# Mutating a minibinder against elongation factor G

The target was elongation factor G (EF-G) from Bacteroidales.

Target sequence, possibly a single domain: MGATHLDVYVDKIKLNNQSGTVCALNCRYKDGVDGEQKRTGATDSFPVGQNKTLDLNSLPELNELYNKGREVYVTAHVDVKAGKDDYADIWAKYKPNSEKGAEFTISGVINFTDVGFNGLID

Starting minibinder: NNYEFDPSVLKTPVVQKNFKELKEIVLKLVKKADKYSAADKEKIEFVLEIAKDPDNLLYFNIAFAYLLAPILAKQ

Co-folded model of the target and the binder:
Amino acid sequence: MGATHLDVYVDKIKLNNQSGTVCALNCRYKDGVDGEQKRTGATDSFPVGQNKTLDLNSLPELNELYNKGREVYVTAHVDVKAGKDDYADIWAKYKPNSEKGAEFTISGVINFTDVGFNGLID
Amino acid sequence: NNYEFDPSVLKTPVVQKNFKELKEIVLKLVKKADKYSAADKEKIEFVLEIAKDPDNLLYFNIAFAYLLAPILAKQ
Repeated sequence: MGATHLDVYVDKIKLNNQSGTVCALNCRYKDGVDGEQKRTGATDSFPVGQNKTLDLNSLPELNELYNKGREVYVTAHVDVKAGKDDYADIWAKYKPNSEKGAEFTISGVINFTDVGFNGLID
Repeated sequence: NNYEFDPSVLKTPVVQKNFKELKEIVLKLVKKADKYSAADKEKIEFVLEIAKDPDNLLYFNIAFAYLLAPILAKQ
């Protein structure tokens, strides 16, 4: 299955940790559907039962592309403490101040995780 | 960056299954403890004690990630 690209705008990404790992959230982004995938800096780490929301409005990497008129796709990338990173295969579009978010959940155990898309949030 | 804690997540079947799997990993490390340094053996035994209490999942998660996962990554 290839990645899914949603035609919706978001300015935040939320990650729920329901895994057996300690993780940190960063934004995985690309310039257009076929663009090179890159990552922003990560949040602080958080354990199971916690969640974090990453505010995309403050990320210069995204705003530089957006201000040049590019379609910026974003998804959740998860740094896993002492394990393999993981990321989602559902992408949304970045638009500053769009006041919507994409919510994700990481589940599973170290090196055998899954990052699923929960849906859009306000 | 904002965050919330939802302690009800710790009681879900998915999370409980994950921590059962992590406990099995700890038990395997205990069986092989003599192959590790004295410092690593101490970490394995420390995390095992945390894992014995099923209400201690948050601390088990953190202790496993910081103390044992690095040992496993060296293998």

All structures and binding effects described here were computed with a model, and none was measured.

## The N-terminal loop

Round 1 changed the binder's Tyr3, a loop residue lying against the target's Gln50 and Lys52, to Gln. Predicted affinity was essentially unchanged. Glutamine kept these contacts and hydrogen bonded to both residues, perhaps making up for the lost ring. The starting design remained the reference, the design each new variant had to beat.

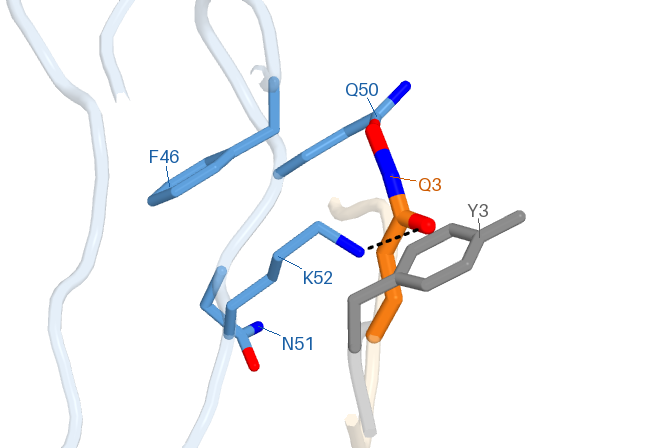
Tyr3 to Gln near target Gln50 and Lys52, with the old side chain gray, the new one orange and the target blue. These views use one predicted model apiece and draw its polar contacts as dashes; some don't hold up in repeat predictions, and the text doesn't count them.

## Helices 2 and 4, and the loop beside them

Round 2 paired Glu21 to Lys in helix 2 with Phe64 to Gly in helix 4. The original residues only grazed the target's Val109 and Ile110, respectively. The modelled interface deteriorated sharply, and the binder could no longer be placed reliably. Such light contacts do not explain this, though glycine may have destabilized the helix. Both mutations were dropped.

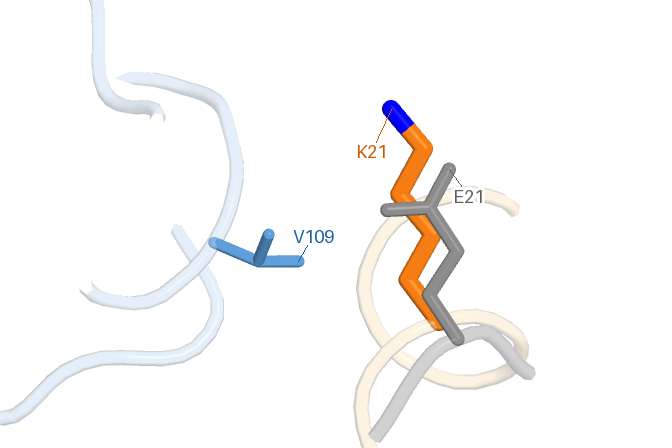
Glu21 to Lys beside target Val109.

Round 3 combined Tyr3 to Gln with Asn61 to Trp. From helix 4, Asn61 hydrogen bonded to the target backbone at Thr21 and Val48 and touched Pro47. The variant was a far poorer predicted binder, with no dependable binding mode, and was discarded. Since Gln3 alone had been harmless, tryptophan was the likely cause: its bulky ring cannot reproduce the bonding of a small amide.

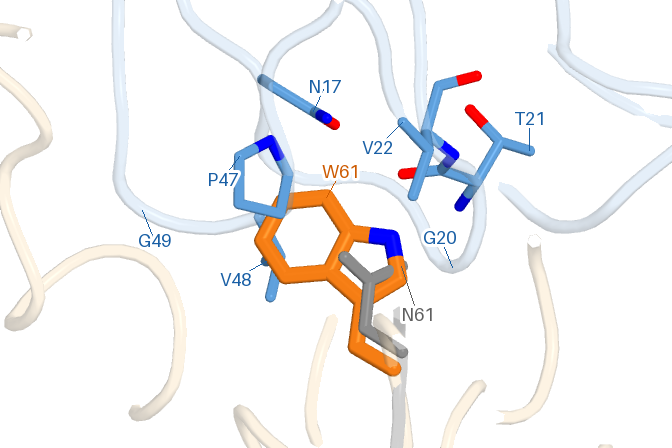
Asn61 to Trp, overlaid on the reference pose, near target Thr21, Pro47 and Val48.

In round 4, the mutations were Glu4 to Asn and Ala65 to Ser. Glu4 paired backbone to backbone with the target's Asn51, while Ala65, in helix 4, rested on the target's Val22 and Lys81. The modelled interface improved, making this the new reference. Asn4 kept the pairing and added a hydrogen bond with Asn51. Ser65 bonded to the Val22 backbone, and the binder's Tyr66 now touched Val22 too. Either added bond could have contributed.

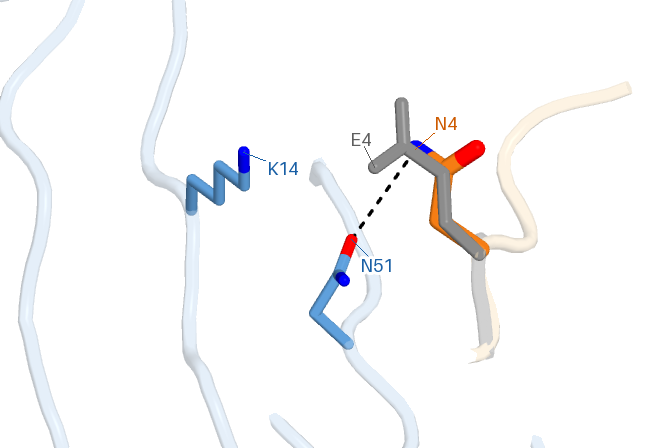
Glu4 to Asn near target Lys14 and Asn51.

## Around the target's Gln18, Pro47 and Val48

Round 5 tested Asn18 to Leu and Ile62 to Trp. The binder's Asn18, in helix 2, bonded to the backbone of the target's Gln18 and met Gly108 and Val109. Ile62, in helix 4, leaned on the target's Pro47. The pair ranked much worse and was rejected. No trustworthy complex emerged, possibly because leucine's side chain cannot hydrogen bond, or because tryptophan crowded the proline.

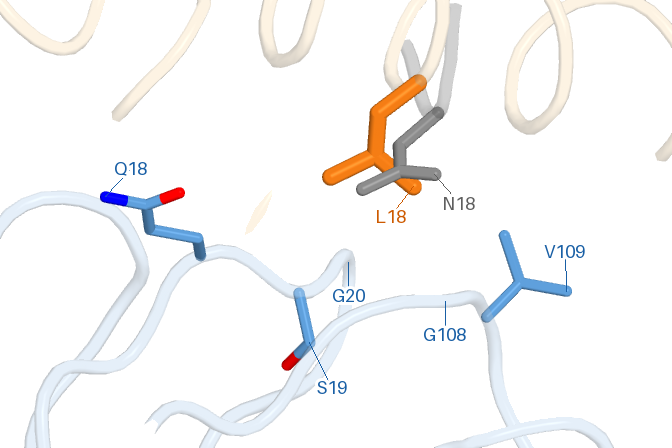
Asn18 to Leu among target Gln18, Gly108 and Val109.

Next, round 6 changed Val15 to Asn and Tyr66 to His. Val15, in helix 2, had covered the target's Gln18 and Val48, and Tyr66 its Val22 and Lys81. Predicted affinity was far lower, so the reference stayed. The binder's position became uncertain. Both replacements put more polar groups beside target valines, which may have weakened hydrophobic packing.

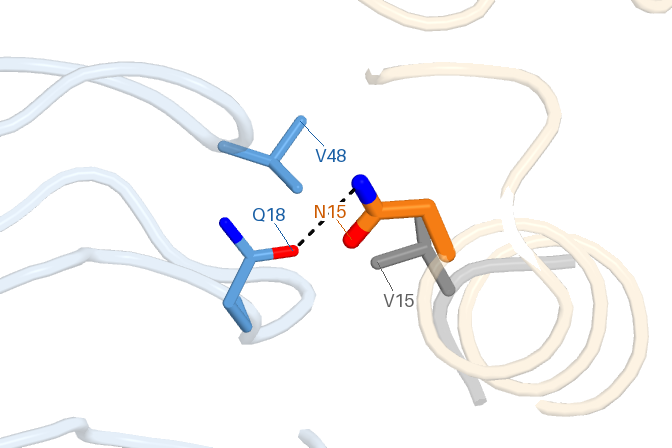
Val15 to Asn beside target Gln18 and Val48.

Round 7 brought Val14 to Leu, at a helix 2 position that brushed the target's Gln18, and Leu58 to Asn, at a helix 4 position against its Pro47. This variant underperformed badly in silico and was set aside, having no convincing placement. Losing leucine's nonpolar contact with the proline ring is a plausible explanation, although Leu14 may share responsibility.

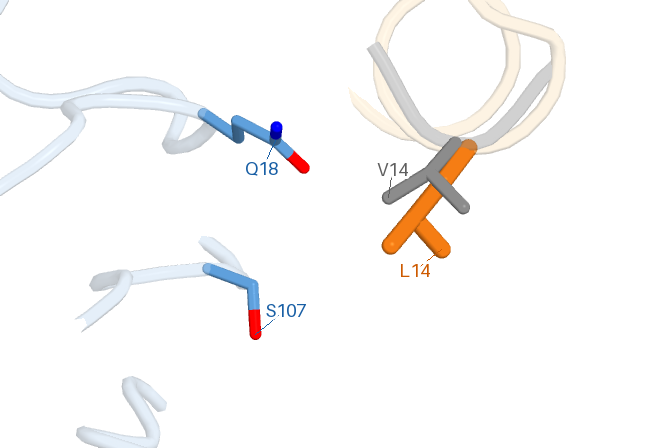
Val14 to Leu, overlaid on the reference pose, near target Gln18 and Ser107.

Round 8 joined Leu10 to Asn with Ser65 to Asn. Leu10, in helix 1, sat against the target's Val48, and Ser65 bonded to its Val22 backbone. The result ranked far worse and was not kept. The model found no reliable arrangement. Asparagine may have been too polar at position 10, too large at 65, or both.

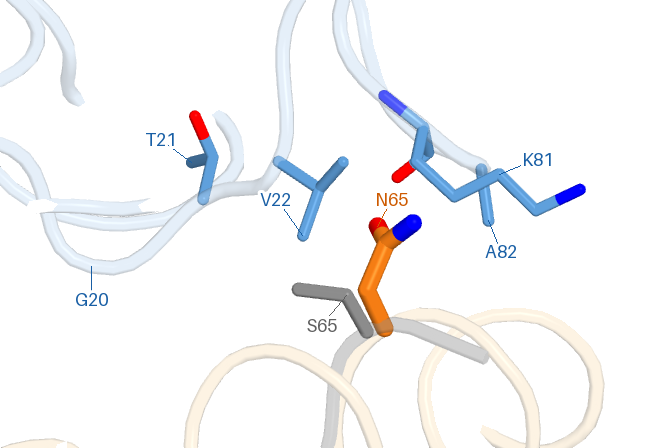
Ser65 to Asn, overlaid on the reference pose, near target Val22 and Lys81.

## The N-terminal loop and helix 4

Round 9 applied Tyr3 to Gln to the reference carrying Asn4 and Ser65. Here the tyrosine only skimmed the target's Gln50, Asn51 and Lys52. The variant was a better predicted binder and became the reference. Gln3 lay against Lys52 without the hydrogen bonds of round 1, so the contacts explain little. The mutation's value apparently depended on the surrounding sequence.

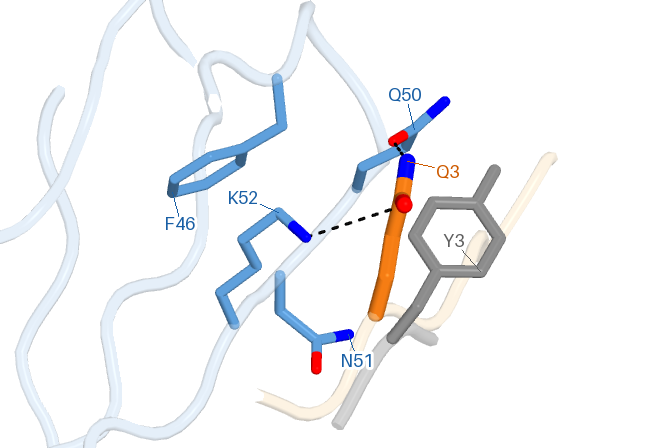
Tyr3 to Gln near target Gln50, Asn51 and Lys52.

Round 10 made Asp55 to Tyr, at a loop position with no consistent target contact, and Ser65 to Ala, at the residue bonded to the target's Val22. Predicted affinity was lower, and neither mutation was retained. Tyr55 found no steady partner, while Ala65 still touched Val22 and Lys81 but lacked the hydrogen bond. Together with round 4, this suggested that the serine hydroxyl mattered, though neither round isolated it.

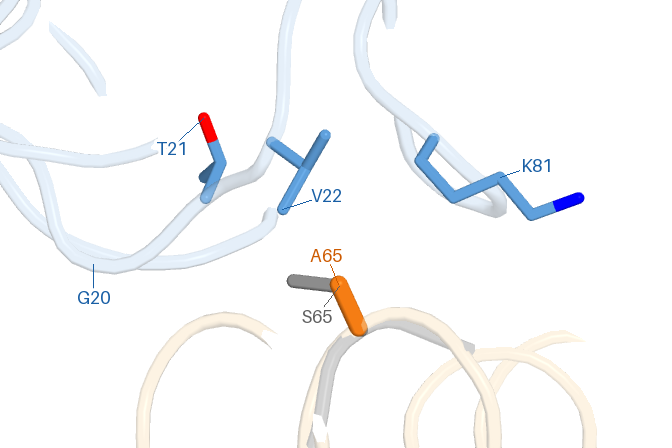
Ser65 to Ala beside target Val22 and Lys81.

Both mutations of round 11 lay in helix 4: Leu58 to Ile, against the target's Pro47, and Ala73 to Gly, marginally in touch with its Ala82. The modelled interface deteriorated, leaving the reference in place. Ile58 still met Pro47, whereas Gly73 had no lasting contact. Isoleucine and glycine both favor helices less than the residues they replaced, which may account for the decline.

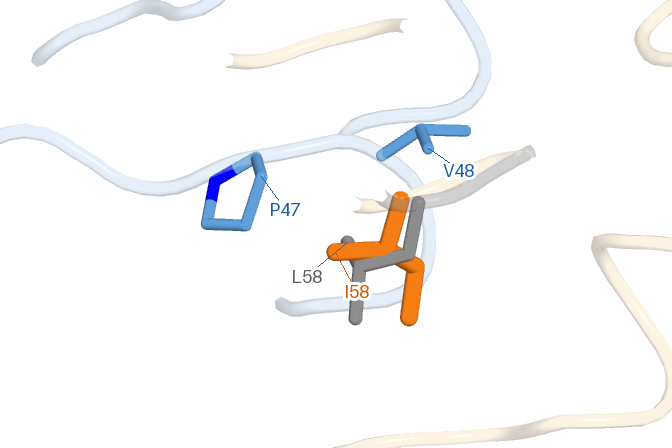
Leu58 to Ile beside target Pro47 and Val48.

## The target's Gly49 strand and Ile110 loop

Round 12 introduced Asp6 to Glu and Leu22 to Gln. Asp6, in the N-terminal loop, paired with the target's Gly49 through their backbones. Leu22, in helix 2, touched the target's Gly20 and Val109. The variant outperformed the reference in silico and replaced it. Glu6 preserved the pairing, while Gln22 kept leucine's contacts and added hydrogen bonds to the Gly20 and Ile110 backbones. The binder's Phe64 also settled against Ile110, and its Ala69 against Ala82. An amide bridging these target loops is the likelier explanation, but Glu6 may have helped.

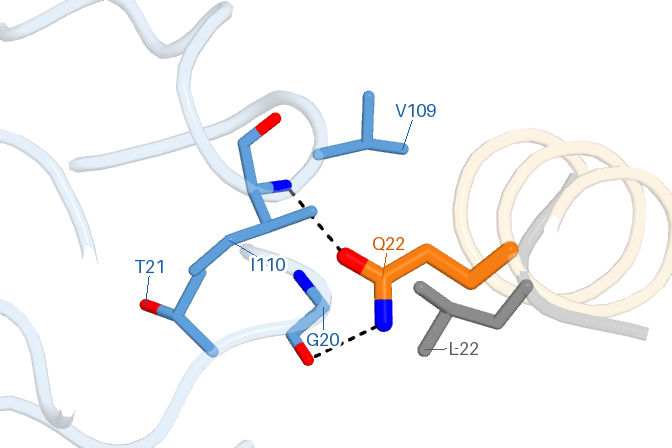
Leu22 to Gln among target Gly20, Val109 and Ile110.

Round 13 changed Phe5, which lay across the target's Gly49 and Gln50, to Tyr. It ranked about level with the reference and was not adopted. The ring kept its partners. Nearby, the binder's Asn2 and Gln3 gained hydrogen bonds to the target's Thr53 and Gln50, respectively, while Asn4 lost packing against Asn51. The extra hydroxyl seemed to offer no net advantage.

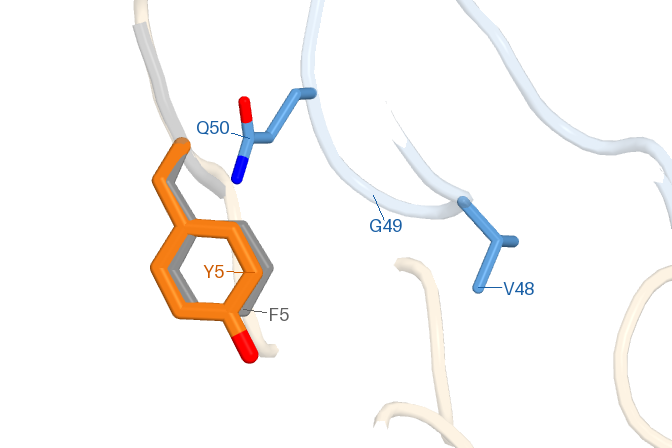
Phe5 to Tyr beside target Gly49 and Gln50.

Round 14 tried Phe64 to Tyr, at the contact with the target's Ile110. Predicted affinity held roughly steady, and phenylalanine stayed. Tyr64 only grazed Ile110, and the Gln22 bond to that residue disappeared, as did the Ala69 contact with the target's Ala82. The binder's Asn61 gained contact with Pro47, perhaps compensating.

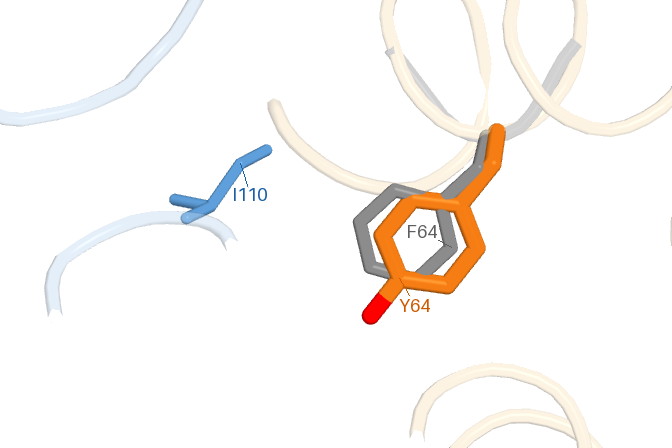
Phe64 to Tyr beside target Ile110.

Round 15 combined Glu6 to Phe, at the backbone pairing with the target's Gly49, and Gln22 to Ile, at the bonds to its Gly20 and Ile110. This was a much poorer predicted binder, without a credible pose, and was discarded. Isoleucine cannot make glutamine's bonds, but neither could the original leucine, which had been tolerated. Isoleucine's branched shape or the new ring at position 6 may therefore have contributed.

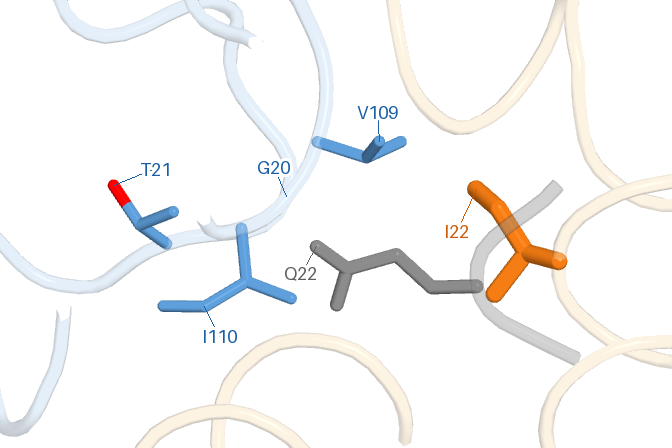
Gln22 to Ile, overlaid on the reference pose, near target Gly20, Val109 and Ile110.

Round 16 tested Asn4 to Gln and Leu10 to Glu. Asn4 was hydrogen bonded to the target's Asn51, and Leu10 covered its Val48. The variant ranked far worse and was dropped, with no reliable complex to inspect. As in round 8, a polar residue had replaced Leu10, suggesting a need for hydrophobic cover there, although each round included another mutation.

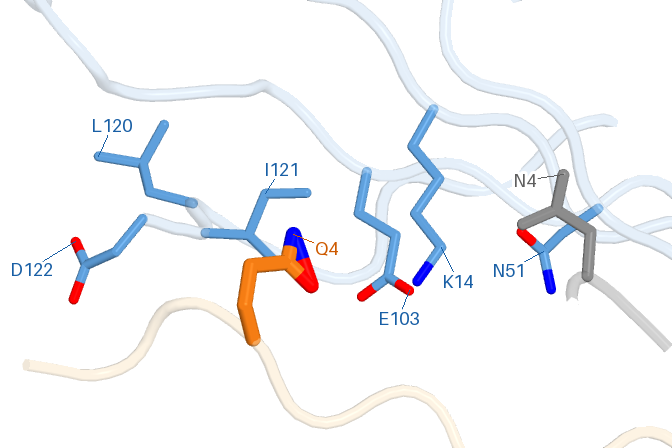
Asn4 to Gln, overlaid on the reference pose, near target Lys14 and Asn51.

## What the target wants

The best design came from round 12 and carried Tyr3 to Gln, Glu4 to Asn, Asp6 to Glu, Leu22 to Gln and Ala65 to Ser. It was a far better predicted binder than the start, with a confidently modelled interface.

Final sequence: NNQNFEPSVLKTPVVQKNFKEQKEIVLKLVKKADKYSAADKEKIEFVLEIAKDPDNLLYFNIAFSYLLAPILAKQ

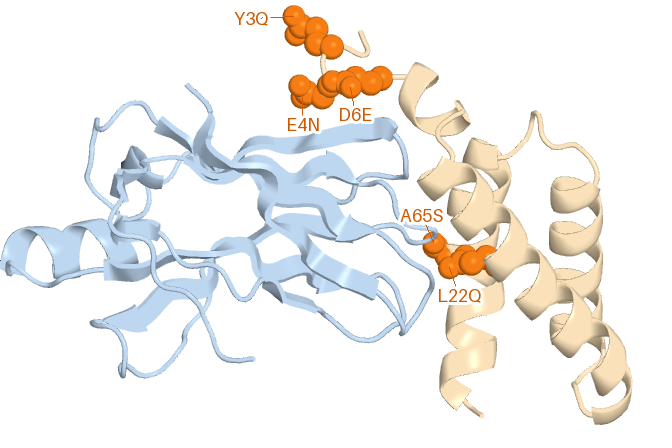
The final complex, with the target pale blue, the binder pale orange and the mutated side chains as orange spheres.

The predictions favored compact polar side chains that reach the target's loop backbone: binder Asn18 to Gln18, Gln22 to Gly20 and Ile110, Asn61 to Gly20, Thr21 and Val48, and Ser65 to Val22. Around them, they favored hydrophobic packing, with binder Leu10 and Val15 on Val48, Leu58 and Ile62 on Pro47, and Tyr66 on Val22 and Lys81.

Binder positions 4 and 6 paired through their backbones with the target strand at Asn51 and Gly49. Positions 5 and 64 accepted either phenylalanine or tyrosine, while glutamine at position 3 helped only in context.

Most mutations came in pairs, so the cautions are inferences. The predictions argued against polar replacements at the hydrophobic contacts, bulky or nonpolar replacements for the side chains bonded to target backbone, and glycine in helix 4.